A nanobody against a DUF4911 domain-containing protein

The starting design is a nanobody that sits against a largely helical face of a DUF4911 domain-containing protein from a Deltaproteobacteria bacterium. All structures and binding changes here come from computation, with nothing measured at the bench.

Target: MESTVQYYRVDRRQIGFLKFILEACDGIVTMSTVDAGLGLISLKIPPGCEGEVTGIMKDLQKDIFMEPFDFRSCCPNI

Starting design: EVQLVESGGGLVQAGGSLGLSCSASGLVSSIYATGWYRQAPGKQREFVARIMGLGHKNYADTVKGRFTISRDNAKNTVYLQMNSLKPEDTAVYYCSSLTRSKERYWGQGTLVTVSS

A model of the two together, with the target as the first chain:
């Protein structure tokens, strides 16, 4: 089983708070900032943790702008 | 500043139940998430359960189906209801809060002993 990588575009002013919360979730997700100016982050999720991470993101999303990001939308010739 | 005080620990027989409370005071409006952790003697502290800002709950696999986390916002208190207790659940239980100002706070701990 491989880890899952998910991308989000978020309110860039909230990247620090998102990192703080996600790092406090006891190893079920690793957040990296892909592009701070664009608000682009990645989530690396170990196998079996996807449901828990989704629930956490939905809870955060009610207070913080974020949307899933798809590189194919950004780069149509890939 | 947030202060957290756990209560409800004690001695209980295997198969029994015990409810823990985590009372928060100070700048309680800043709290986003509250969780329970436990540490048995000679072992590392481990995650037990967490309740997020809008109510999403997470549990460690070892406690799913037996423990329930809940929150009473009027009392600024988070609860851990522990059912079907096993000797392996013996530990000091700590609550911990995460704030919107990116601070983590811990309580002093409350001891739970489960006898066989």

Residues are numbered sequentially along each chain, without an antibody numbering scheme. The binder's CDR1 residue Y32 rests on target F17, I21 and L60 and hydrogen-bonds to target D59. From CDR3, L98 and K102 cover target F17, F20, I21 and A24, while R100 pairs with target D63. CDR2 lies along the helix carrying target I56 and D59, and its R50 joins framework Y37 and F47 around the target's loop residue D26.

Each candidate carries mutations in the binder and is compared with the parent sequence, the best design so far.

How does R50Y+L54K affect the favourability of binding?

Result: It is predicted to fall sharply, and no reliable pose emerges. In the parent's CDR2, R50 forms a salt bridge with target D26, and L54 lies against target D59 and K62. Tyrosine cannot keep the bridge, and lysine may repel K62, so either mutation could be responsible.

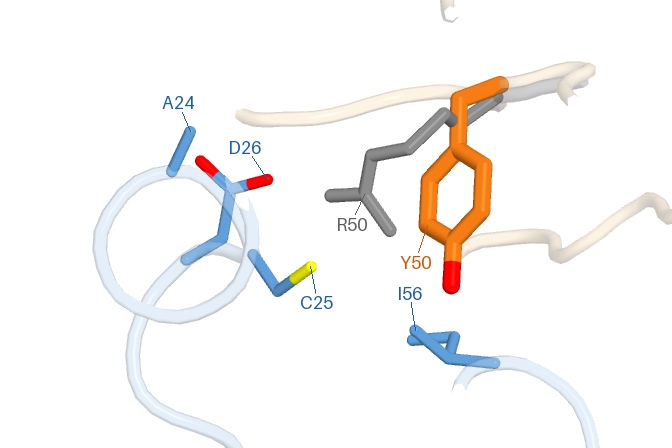
R50Y overlaid on the parent's pose near target C25, D26 and I56, with the old side chain gray, the new one orange and target residues blue. Dashes in these pictures mark polar contacts in a single prediction; the description keeps to bonds found in a majority of the models.

Does L98M+K102R make the binder bind better?

Result: No, predicted binding is much worse. Both CDR3 positions keep their contacts across target F17, F20, I21 and A24, and R102 also reaches target G16. Binder M52 loses target I56, but N58 and R104 gain contacts, so the contacts do not explain the drop.

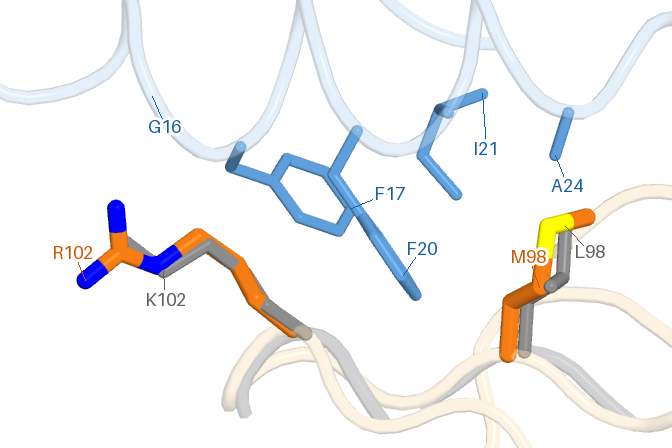
L98M+K102R beside target G16, F17, F20, I21 and A24.

What is Y32E+H56K likely to do to binding?

Result: Likely diminish it greatly, with no dependable pose. Glutamate replaces a ring on a hydrophobic patch and puts negative charge near target D59, a plausible double cost. Lysine also removes the CDR2 ring lying over target G55, I56 and D59.

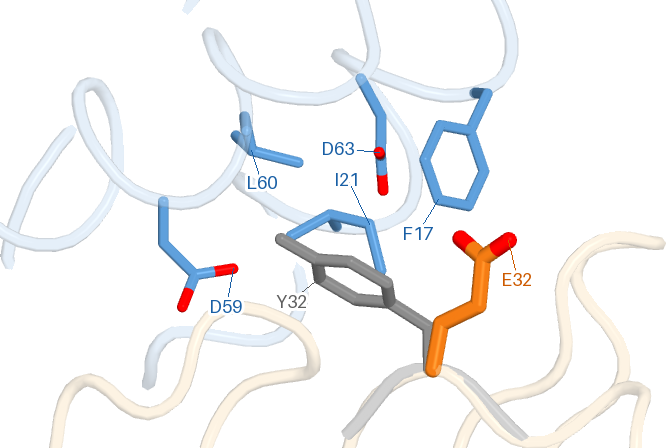
Y32E overlaid on the parent's pose near target F17, I21, D59 and L60.

Is this binder improved by Y32R+T99N?

Result: It appears not; predicted binding worsens greatly and the pose is uncertain. CDR3's T99 only grazes target F17 and F20, so suspicion falls on position 32, where a charged arginine seems a poor substitute for the ring.

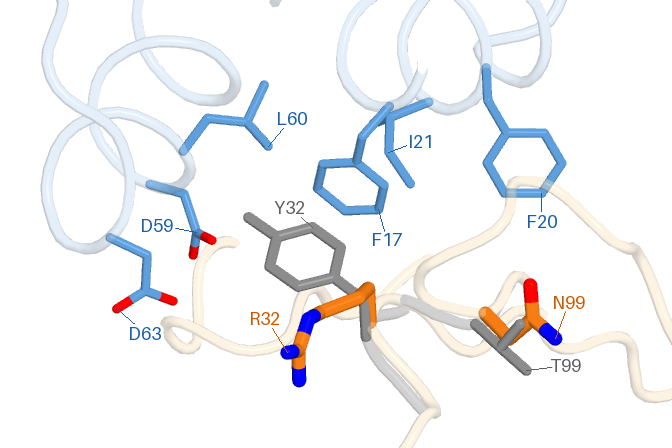
Y32R+T99N overlaid on the parent's pose near target F17, F20, I21 and L60.

Suppose Y32P+R104H were present. Would this be a poorer binder?

Result: Yes, a far poorer one in the prediction, without a settled pose. Proline lacks tyrosine's reach toward target F17, I21 and L60 and may distort CDR1. R104 in CDR3 only brushes target F20 and A24, though its replacement could also matter.

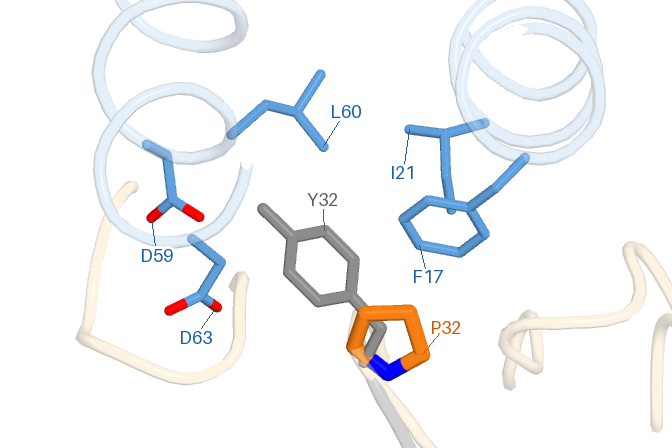
Y32P overlaid on the parent's pose near target F17, I21, D59 and L60.

How does G53P+L54G affect the favourability of binding?

Result: It is predicted to rise, and this candidate becomes the parent sequence. P53 gives up glycine's backbone hydrogen bond to target D59. G54 loses leucine's packing but keeps its own backbone bond to D59 and adds one to target K62. Rigid proline beside flexible glycine may shape a better-fitting CDR2 turn. Elsewhere, binder M52 reaches target L60, binder K64 pairs with target E52, and Y32 loses its hydrogen bond to D59, which suggests that bond is dispensable.

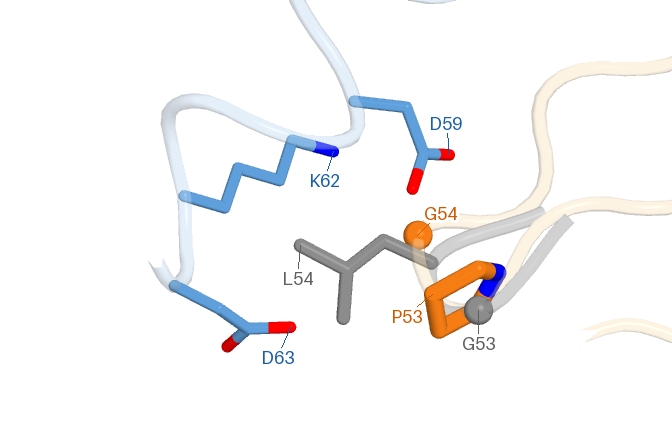
G53P+L54G beside target D59, K62 and D63.

Does Y32E+K57R make the binder bind better?

Result: No, predicted binding is far worse, with no trustworthy pose. K57R is a conservative CDR2 change at a position that hardly meets target E52. The likelier cost is again a carboxylate facing target F17, I21 and L60.

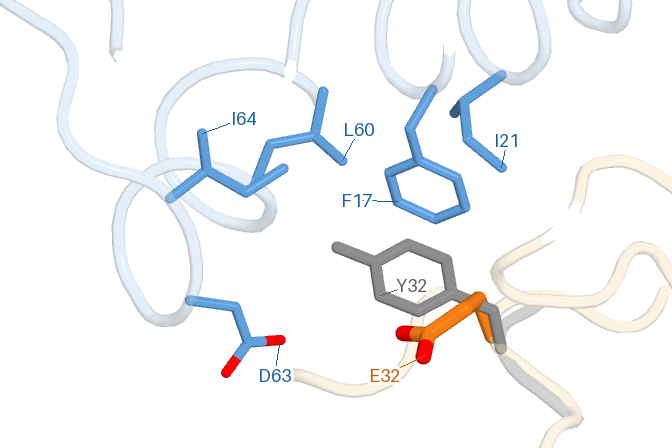
Y32E overlaid on the parent's pose near target F17, I21 and L60.

What is M52I+L98I likely to do to binding?

Result: Likely weaken it severely, and the complex cannot be placed reliably. In the parent, M52 lies on target D59 and L60, and L98 on target F20, I21 and A24. Isoleucine remains hydrophobic but branches close to the backbone, which may spoil the fit at either site.

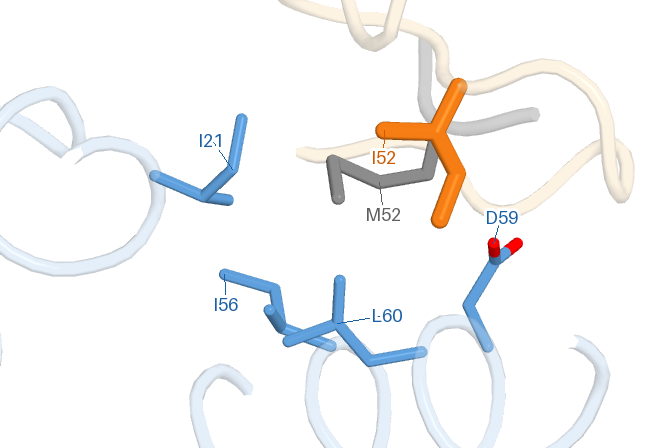
M52I overlaid on the parent's pose near target I21, I56, D59 and L60.

Is this binder improved by H56Y+N58G?

Result: It appears so; predicted binding improves, and this becomes the parent sequence. Y56 keeps histidine's contacts with target G55, I56 and D59, and also packs against and hydrogen-bonds to target E52. G58 gives up asparagine's bond to E52 and its contact with I56, perhaps making room. Binder R50 now pairs with E52 as binder K64 lets go, and also bonds to the target's C25 backbone. Neither mutation can be credited alone.

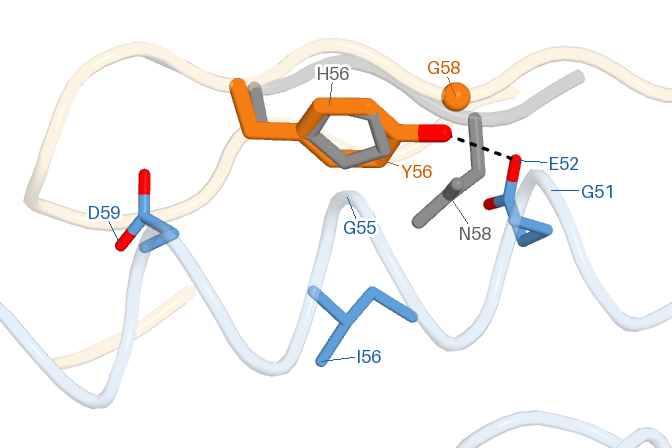
H56Y+N58G beside target E52, G55, I56 and D59.

Suppose Y32I+P53S were present. Would this be a poorer binder?

Result: Yes, it is predicted to be much poorer. I32 still touches target F17 and I21 but misses L60, suggesting that reach matters as well as hydrophobicity. S53, like proline, scarcely meets target D59 but may loosen the turn. Binder R50 also loses its bond to target C25.

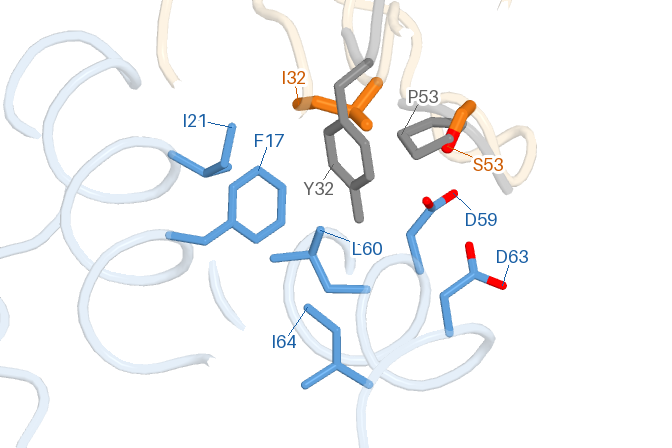
Y32I+P53S beside target F17, I21, D59 and L60.

How does Y32R+M52F affect the favourability of binding?

Result: It is predicted to go down. R32 keeps only target F17, and binder Y56 loses its hydrogen bond to target E52. F52 extends methionine's contact with target D59 to I21, C25 and I56, perhaps partly making up for the missing tyrosine.

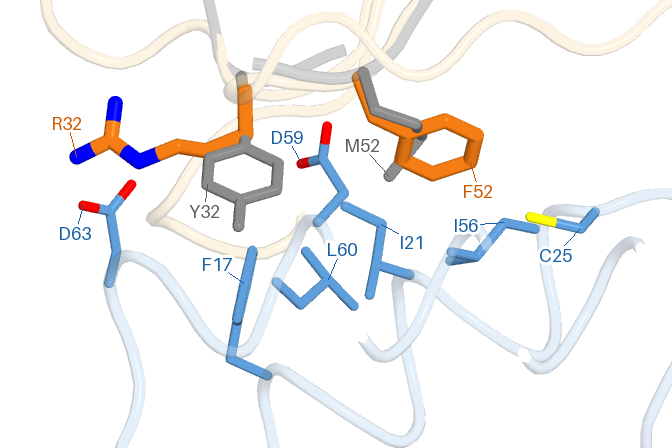
Y32R+M52F beside target F17, I21, C25, I56 and D59.

Does R50L+Y56P make the binder bind better?

Result: No, it is expected to bind worse. L50 still touches target C25 but loses the salt bridges to target D26 and E52. P56 retains target G55 and D59, without tyrosine's hydrogen bonds or its packing on E52 and I56. Framework Y37 and F47 shift from D26 to target A24 and C25, leaving that acid without its former partners.

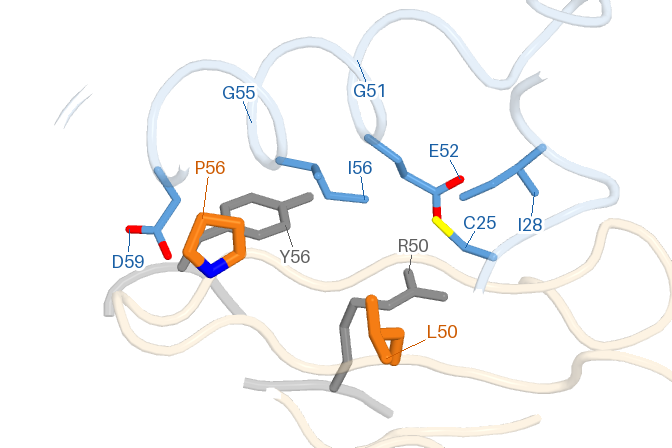
R50L+Y56P beside target C25, E52, G55, I56 and D59.

What is R50S+R104Q likely to do to binding?

Result: Likely reduce it greatly, with no credible pose. Serine is too short and lacks the charge to bridge target D26 and E52. That looks like the main loss, although the peripheral R104 loses its charge too.

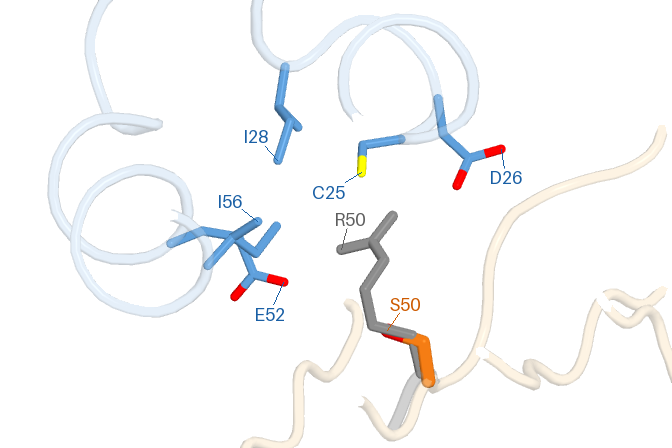
R50S overlaid on the parent's pose near target C25, D26, E52 and I56.

Is this binder improved by T99Y+R104W?

Result: It appears not; predicted binding is far worse and the pose is unresolved. Both original residues merely skim the patch around target F20, so lost contacts explain little. Two bulky rings may crowd the interface or reshape CDR3.

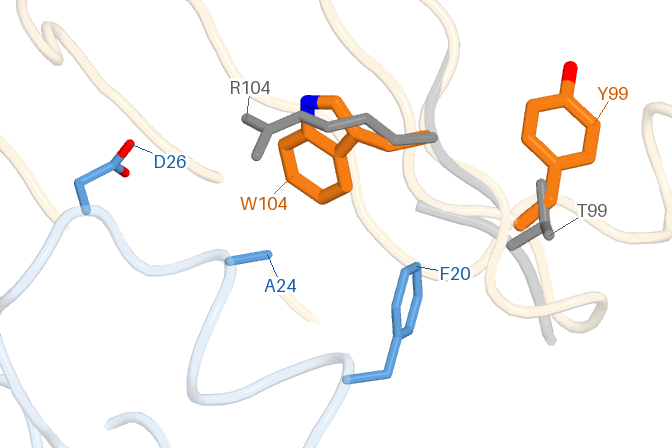
T99Y+R104W overlaid on the parent's pose near target F20, A24 and D26.

Suppose Y59F+R104Y were present. Would this be a poorer binder?

Result: Yes, a much poorer one by prediction. Binder position 59 in CDR2 stays at the fringe of target E52, while Y104 now packs against target F20 and A24. However, binder Y37 loses target D26, and R50 loses its bond to the target's C25 backbone. The new packing may come at the expense of these polar contacts.

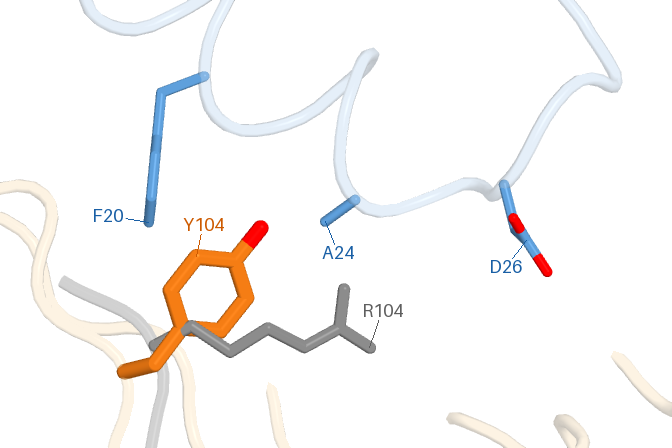
R104Y beside target F20, A24 and D26.

How does Y32L+P53I affect the favourability of binding?

Result: It is predicted to drop steeply. L32 holds only target F17, giving up I21 and L60, and I53 makes just glancing contact with target D59 and D63. Binder Y56 loses its bond to target E52. Gains elsewhere, including a salt bridge from binder R100 to D63, apparently do not compensate.

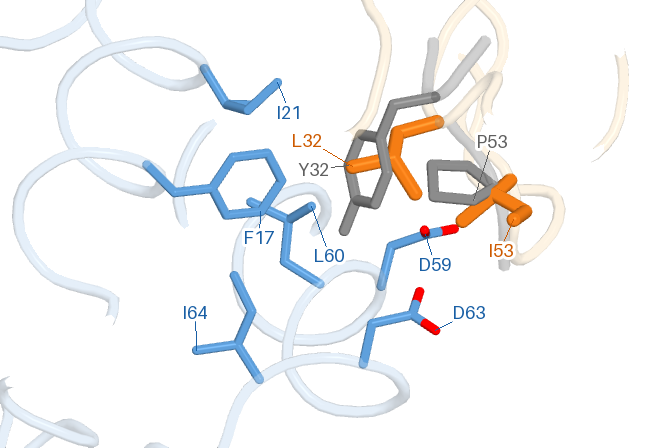
Y32L+P53I beside target F17, I21, D59 and L60.

The best design overall carries G53P+L54G+H56Y+N58G, all in CDR2. It is predicted to bind far better than the start, and its modelled interface is confident.

Final design: EVQLVESGGGLVQAGGSLGLSCSASGLVSSIYATGWYRQAPGKQREFVARIMPGGYKGYADTVKGRFTISRDNAKNTVYLQMNSLKPEDTAVYYCSSLTRSKERYWGQGTLVTVSS

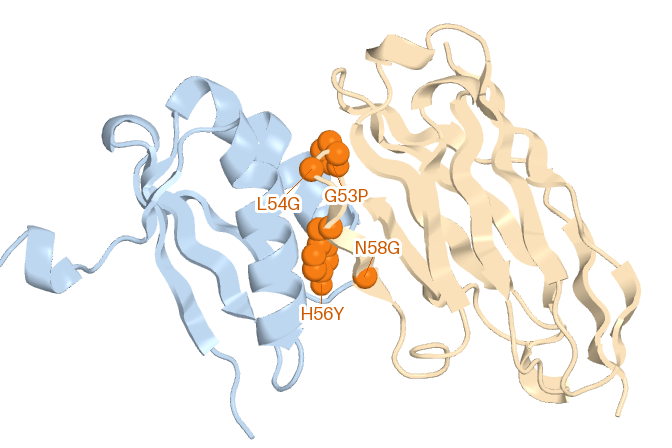
The final complex, with the target pale blue, the binder pale orange and side chains that differ from the start as orange spheres.

Because the mutations come in pairs, lessons about single positions are inferences. The predictions favour a binder that covers the target's hydrophobic face, with tyrosine at 32 spanning target F17, I21 and L60, and L98 and K102 lying around target F20. They favour arginine at 50 between target D26 and E52, with Y37 and F47 also holding D26. In the rest of CDR2 they favour M52, a proline-glycine turn at 53 and 54, backbone hydrogen bonds from 54 through 56 to target D59, and tyrosine at 56 reaching target E52, paired with glycine at 58.

They disfavour charged, aliphatic or proline replacements for Y32, loss of the charge at 50, and added aromatic bulk at the edge of CDR3. Every candidate that alters L98 or R104 also fares worse, even when it gains contacts.